# Reading a nanobody interface on an AbiEii/AbiGii toxin

The target is a bacterial nucleotidyl transferase of the AbiEii/AbiGii toxin family, possibly a single domain of it: MTLNYSKHKAILLQMLKDIYSDPVLAINLGFKGGTAAMLFYDLNRNSVDLDFDLLDGTKGSEVFEKLQKITANYGKVTESRIKRFNLFNVISYATGEPKIKVEVNRRNFGSRYEMKTIFGISMLVMVPEDMFAHKLMAKFVKL

The starting design is a 112-residue nanobody: EVQLVESGGGLVQAGGSLRLSCVASGIIFSNRLFAWYRQPPGNERDWVATIVGSLGLDADSVKGRFTVSRDNAKNTLYLQMNSLEPEDTATYYCWDGKNDIWGQGTLVTVSS

Predicted starting complex, target first:
Amino acid sequence: MTLNYSKHKAILLQMLKDIYSDPVLAINLGFKGGTAAMLFYDLNRNSVDLDFDLLDGTKGSEVFEKLQKITANYGKVTESRIKRFNLFNVISYATGEPKIKVEVNRRNFGSRYEMKTIFGISMLVMVPEDMFAHKLMAKFVKL
Amino acid sequence: EVQLVESGGGLVQAGGSLRLSCVASGIIFSNRLFAWYRQPPGNERDWVATIVGSLGLDADSVKGRFTVSRDNAKNTLYLQMNSLEPEDTATYYCWDGKNDIWGQGTLVTVSS
């Protein structure tokens, strides 16, 4: 394994730039999860995936198709699924390295989002209080 | 139908330079991910460098000595290899990530 996390993070950032440059994706996806926490809230995590909430439930198919096209630019798509409660694409950008899962949650939990800018790209990002609450609940549910 | 053909390999003295080319056919060359890998004699295929959009990455083992680039008008991917070391001796392959297609490889031999 010759890739390190800093190079993996560069791939994730490039994918985010592509995603949030699409006008439909930019207004319909709320960025969340470990990578959002690492990038915007200074948490020390080696997150490998991209996680989003779908902000308009009627847009699931269009969002899925657009994400499928974007992720296909990053390597071999090994899984691509649209489900009742989520949708995701999994890509292999390097042989022998961890794959990237780009996942969108289709459930509405009433989470809050705010506009954040990094590297010249504006994104709707889950507020840190809600990300902390979701992380805490996930920990207790696993118990 | 996608085909990738590498060229530019050969014998070079340590400290020297080579530029490898990978010509793609059967596709419209785009901003999508392409990579260079190498297989040293008797060893596994190792990642060397990747380009996607304007982003270029290289493996720590090549320490900024190698530069990946592309010329979309020529459907060509390049690997500029500088300050070559005997450990760089390998068959070098280009990879089209989207189609999971490899070239035939070009042999680079670095003598001490």
């Amino acid at each position: 394994m010759t890739l390190n996390y800093s190079k993996h993070k560069a791939i994730l950032l490039q994918m985010l730039k592509d995603i949030y440059s699409d006008p439909v994706l930019a207004i319909n996806l709320g960025f969340k999860g470990g990578t959002a926490a690492m990038l915007f809230y200074d948490l020390n995590r080696n997150s490998v995936d991209l996680d989003f909430d779908l902000l308009d439930g009627t847009k699931g198919s269009e969002v899925f198709e657009k994400l499928q096209k974007i992720t296909a630019n990053y390597g071999k798509v090994t899984e691509s699924r649209i489900k009742r409660f989520n949708l995701f694409n999994v890509i292999s950008y390097a042989t022998g390295e961890p794959k990237i899962k780009v996942e969108v949650n289709r459930r509405n939990f009433g989470s809050r989002y705010e506009m954040k800018t990094i590297f010249g790209i504006s994104m709707l990002v889950m507020v840190p209080e809600d990300m902390f609450a979701h992380k805490l609940m996930a920990k207790f549910v696993k118990l | 139908e996608v085909q990738l053909v590498e060229s530019g390999g050969g014998l070079v003295q340590a400290g020297g330079s080579l530029r490898l080319s990978c010509v793609a056919s059967g596709i419209i060359f785009s901003n999508r991910l392409f990579a260079w890998y190498r297989q040293p004699p008797g060893n596994e295929r190792d990642w060397v460098a990747t380009i996607v959009g304007s982003l270029g990455l290289d493996a720590d083992s090549v320490k900024g000595r190698f530069t990946v680039s592309r010329d979309n008008a020529k459907n060509t991917l390049y690997l500029q290899m500088n300050s070559l070391e005997p450990e760089d001796t390998a068959t070098y392959y280009c990879w089209d990530g989207k189609n999971d297609i490899w070239g035939q490889g070009t042999l680079v031999t670095v003598s001490s």

Structures and binding effects here are all computed predictions, not measurements. Numbering runs sequentially along each chain, without an antibody scheme.

The nanobody's CDR2 lies against a target helix bearing K7, A10 and I11. CDR1 meets target N73 and Y74 at the end of another helix, while CDR3 reaches target K76, Y93 and A94. Framework residues add contacts around target L3, N4, K7 and T95. Each candidate carries substitutions in the working design, the best nanobody so far, and is compared with it.

## 1. L33W + L57W + G97H

L33 in CDR1 rests against target Y74 and Y93 and shares a backbone hydrogen bond with N73. L57 in CDR2 touches target K7 and I11, and G97 in CDR3 pairs with the backbone of target K76.

The modelled interaction gets much weaker, and no reliable pose emerges. The added bulk may crowd the interface, but no single substitution can be blamed.

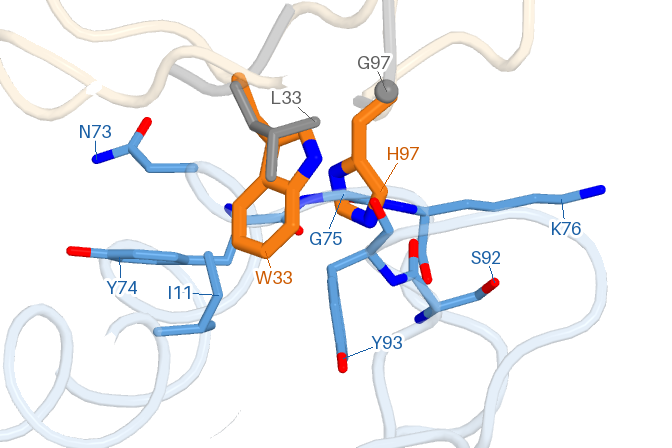
L33W and G97H overlaid on the earlier pose near target N73, Y74 and K76, with old side chains gray, new ones orange and target residues blue. The close-ups each come from a single predicted structure, whose polar contacts are dashed; some don't hold up in repeat predictions, and the text doesn't count them.

## 2. R32H + L55M

R32 in CDR1 leans on target N73, and L55 in CDR2 covers target A10 and I11.

The pair is expected to hurt badly. Placement becomes uncertain, so contacts cannot show whether losing arginine's reach or leucine's shape matters more.

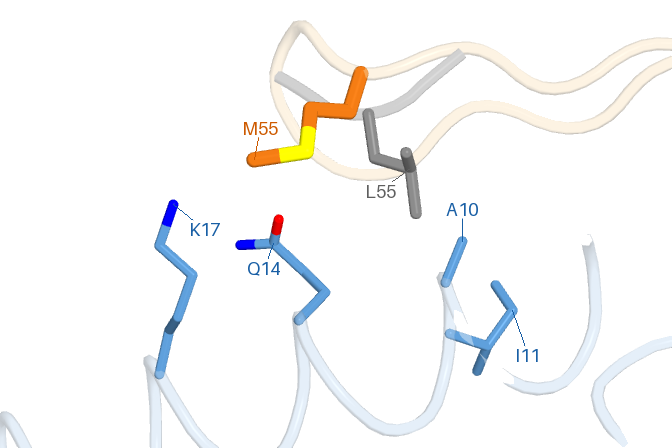
L55M overlaid on the earlier pose beside target A10, I11 and Q14.

## 3. L55I

Leucine 55, lying on target A10 and I11, becomes its isomer.

This alone makes the modelled interaction far weaker, with no dependable pose. Isoleucine is similarly hydrophobic but branches nearer the backbone, suggesting that shape matters here.

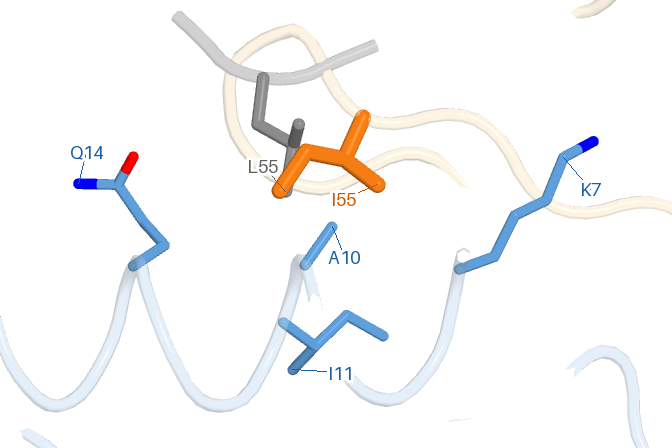
L55I beside target A10, I11 and Q14.

## 4. L57M + G97A

Methionine replaces the leucine against target K7 and I11, and a methyl group joins the glycine bonded to target K76.

A large loss is predicted, and the nanobody has no convincing placement. Flexible methionine might fit the helix less well, but the substitutions are not separated.

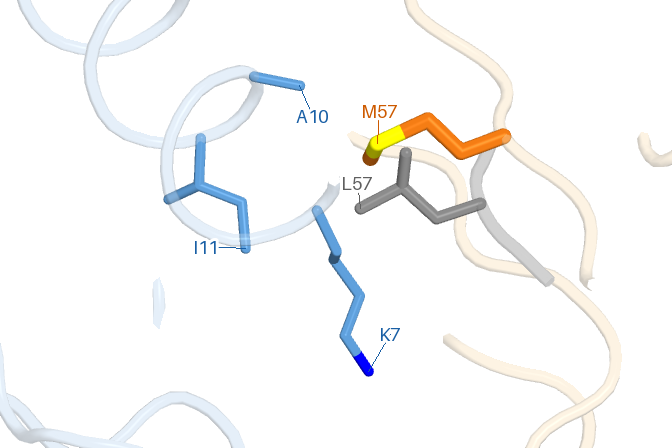
L57M beside target K7, A10 and I11.

## 5. L33F + G97A

An aromatic ring replaces the leucine against target Y74 and Y93, alongside alanine at the backbone link to target K76.

The modelled interaction weakens sharply, leaving the pose unresolved. The ring may be too large, though alanine could also contribute.

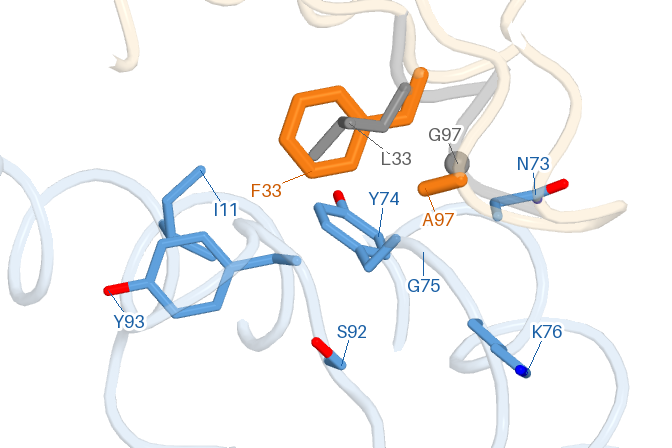
L33F and G97A overlaid on the earlier pose near target Y74, K76 and Y93.

## 6. L55N + A59Y

L55, on target A10 and I11, turns polar. A59 in CDR2, which only grazes target T2 and K7, turns aromatic.

Together they are expected to hurt greatly. In a shifted pose, N55 hydrogen-bonds to target Q14 and D18 and touches K17, while Y59 finds no lasting partner. L57 leaves target K7 and I11, so the new polar bonds apparently fail to replace the hydrophobic packing.

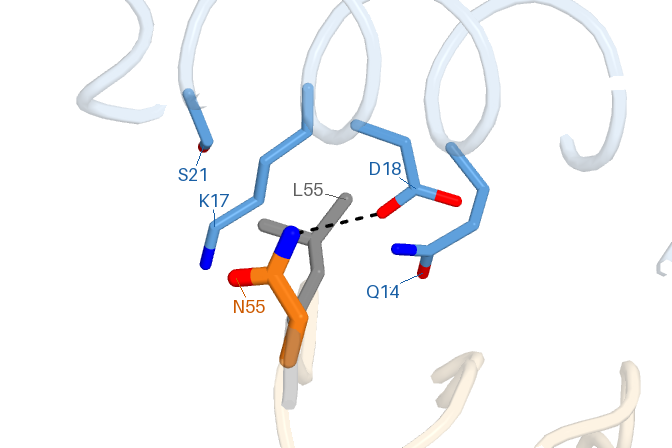
L55N near target Q14, K17 and D18, with the old binder overlaid on the new pose.

## 7. D100E

D100 in CDR3 lies against target K76 and forms a salt bridge with it. Glutamate extends that charge by one carbon.

The modelled interaction gets weaker, and the starting sequence remains the working design. The bridge survives, but framework Y37, W47 and D60 lose contacts with target T95, L3 and N4, respectively. The longer side chain may nudge the whole nanobody.

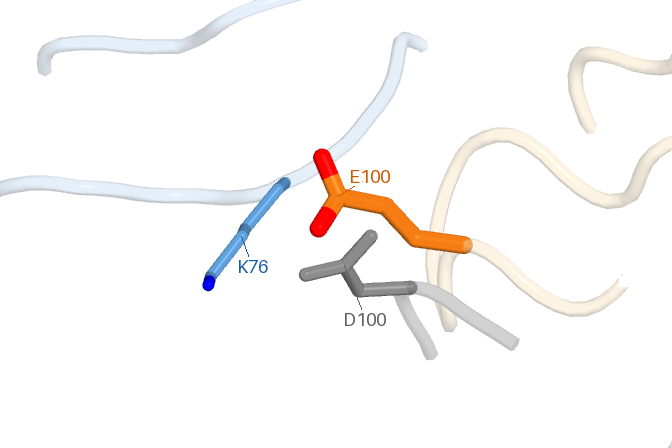
D100E beside target K76.

## 8. R32H + L33Y + A59M

R32 touches target N73, L33 sits against target Y74 and Y93, and A59 skims target T2 and K7.

The combination is expected to hurt severely and yields no trustworthy pose. A ring at binder position 33 again accompanies a loss, though never in isolation.

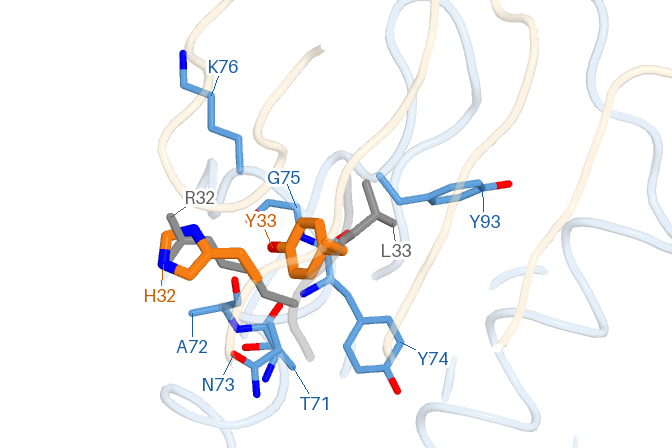
L33Y and R32H overlaid on the earlier pose near target N73, Y74 and Y93.

## 9. S54D + G97A + D100E

S54 in CDR2 only brushes target Q14. G97 and D100 hold target K76 through its backbone and its charge, respectively.

The modelled interaction gets stronger, and this becomes the working design. D54 hydrogen-bonds to target Q14 and forms a salt bridge with K17, while A97 and E100 preserve the links to K76. The new charge pair is a plausible, unproven cause. E100 hurts alone, and the Y37 and W47 contacts lost then are also lost here, so context evidently matters.

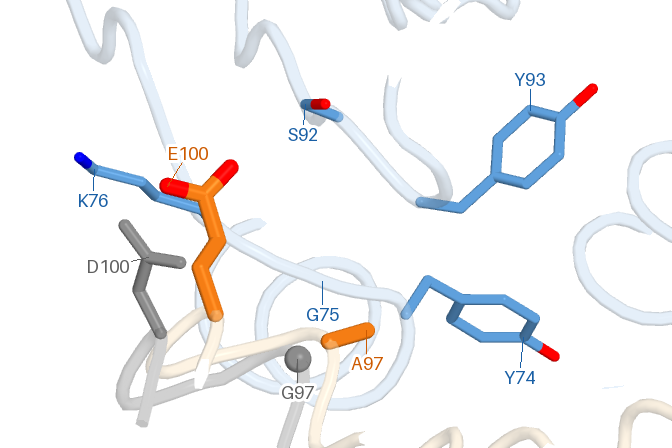
G97A and D100E near target G75, K76 and Y93.

## 10. G53S + K98R

G53 in CDR2 hardly reaches target Q14. K98 in CDR3 now only skirts target A72, G75 and K76.

The pair is expected to help and is carried forward. S53 hydrogen-bonds to target Q14 and D18, and R98 settles against target G75. L55 regains contact with target I11, while D54 gives up its bond to Q14. A small hydroxyl seems well suited to this polar stretch of helix, although either substitution could supply the gain.

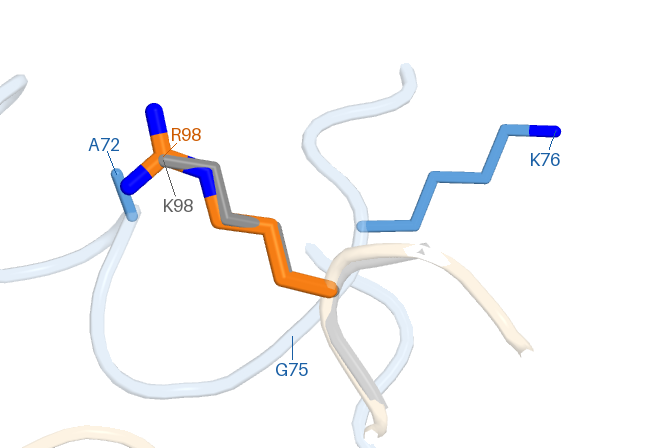
K98R beside target A72, G75 and K76.

## 11. R32K

R32, against target N73, exchanges its guanidinium group for an amine.

Despite the conserved charge, the modelled interaction gets weaker. K32 touches target N73 and Y74 and takes over the backbone bond to N73 from L33. Meanwhile S53 loses its bonds to target Q14 and D18, a rearrangement that probably costs more than the new packing returns.

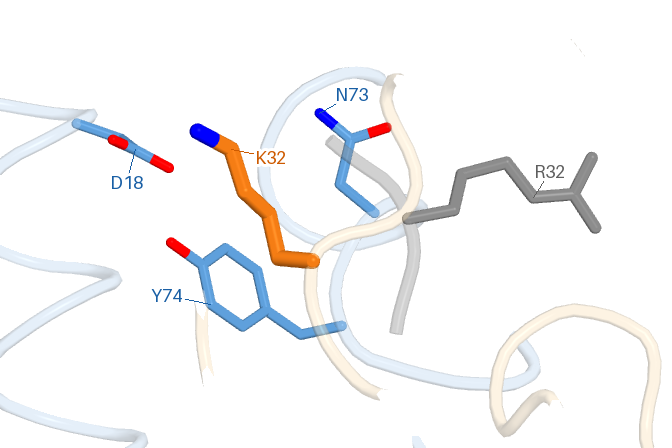
R32K near target D18, N73 and Y74.

## 12. R32K + D58Y

Lysine replaces the arginine on target N73, and tyrosine replaces D58 in CDR2, which now has no stable target contact.

This is expected to hurt. Y58 finds no partner, and K32 adds a salt bridge to target D18. However, L33 and S53 lose the same hydrogen bonds as before, pointing to lysine as the likely cause.

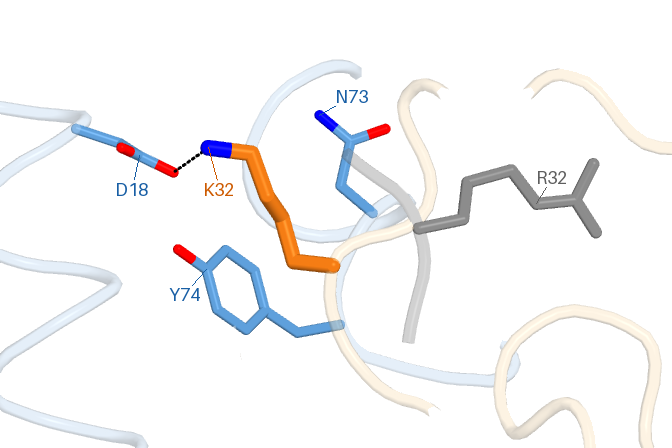
R32K with target D18, N73 and Y74.

## 13. L33Y + L55G + L57I

L33 contacts target N73 and Y74, L55 covers target A10, I11 and Q14, and L57 meets target K7 and A10.

The modelled interaction becomes much weaker, with no credible pose. Enlarging, removing and reshaping these side chains together probably disrupts the hydrophobic fit.

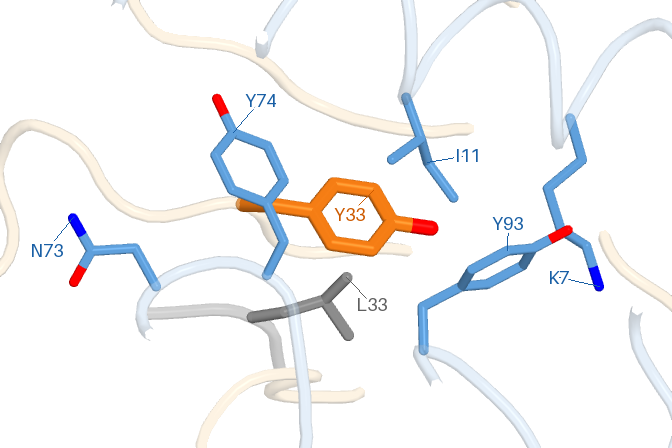
L33Y near target I11, Y74 and Y93.

## 14. D58Y

D58, without a lasting target partner, is now replaced alone.

The modelled interaction is essentially unchanged, and the working design keeps aspartate. Y58 also stays unengaged, which supports attributing candidate 12's loss to R32K.

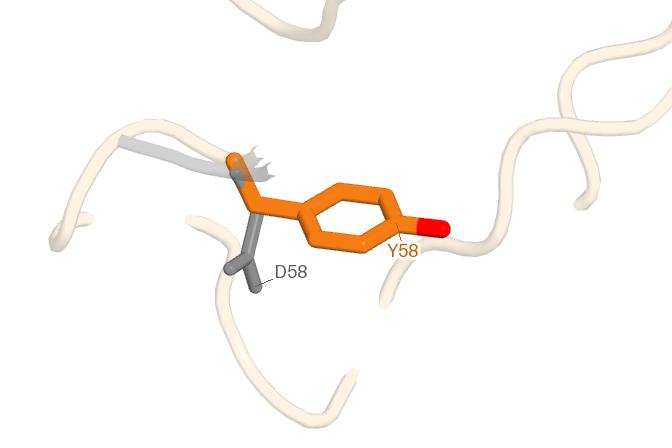
D58Y, with no target residue close enough to draw.

## 15. F29I

F29 in CDR1 makes no persistent contact with the target.

The substitution is expected to help and enters the working design. I29 makes no such contact either, but R98 gains a hydrogen bond to the backbone of target A72. The loops may settle differently, though the contacts do not explain how.

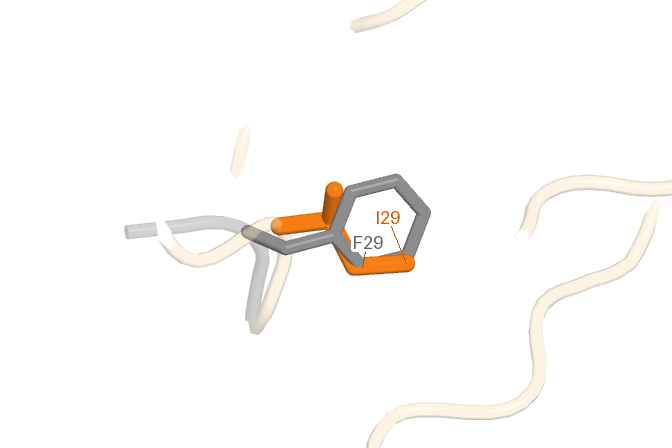
F29I, with no target residue near enough to show.

## 16. V52Y + L57F + R98I

V52 in CDR2 rests on target Y74, L57 touches target K7 and A10, and R98 bonds to target A72.

The modelled interaction gets far weaker, and placement is unreliable. The rings may crowd the helices, and isoleucine lacks arginine's side-chain hydrogen-bond donors, but their shares are unknown.

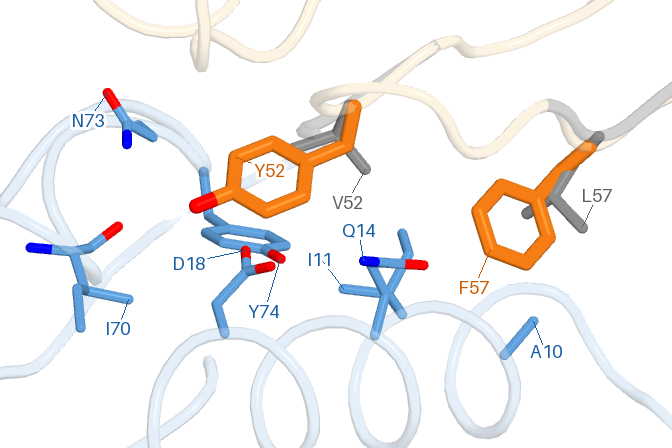
V52Y and L57F overlaid on the earlier pose near target A10, I11 and Y74.

## What the predictions favor

The best design is candidate 15, carrying F29I + G53S + S54D + G97A + K98R + D100E. Its interface is confidently modelled, and it is predicted to bind far better than the start.

Final sequence: EVQLVESGGGLVQAGGSLRLSCVASGIIISNRLFAWYRQPPGNERDWVATIVSDLGLDADSVKGRFTVSRDNAKNTLYLQMNSLEPEDTATYYCWDARNEIWGQGTLVTVSS

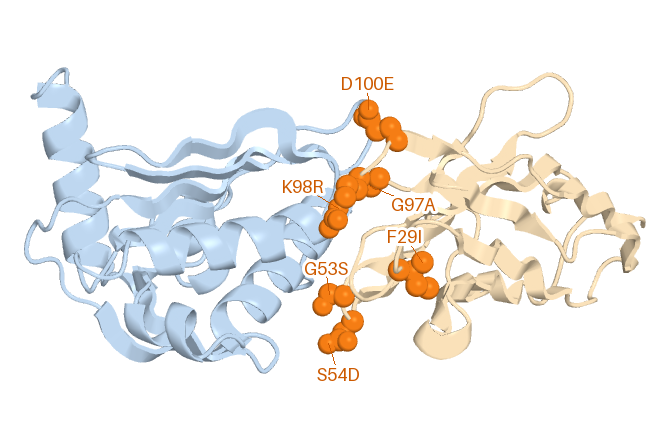
The final complex, with the target pale blue, the binder pale orange and side chains differing from the start as orange spheres.

The predictions favor modest aliphatic side chains at the center: binder L55 and L57 along the helix around target A10, and L33 and V52 against target Y74. Framework W47 covers target K7, and CDR3 W95 covers target Y93 and A94.

Around these, they favor polar partners: binder S53 for target Q14 and D18, R98 for the target A72 backbone, and an acid at binder position 100 for target K76. The backbone bonds from binder L33 to target N73 and from A97 to target K76 are worth preserving. Away from the contacts, binder position 29 favors isoleucine over phenylalanine, while position 58 tolerates tyrosine.

The changes to avoid are lysine at binder position 32 and isoleucine at 55, each predicted to hurt alone. Aromatic rings at 33, 52 or 57 also look risky, although that evidence comes only from combined substitutions.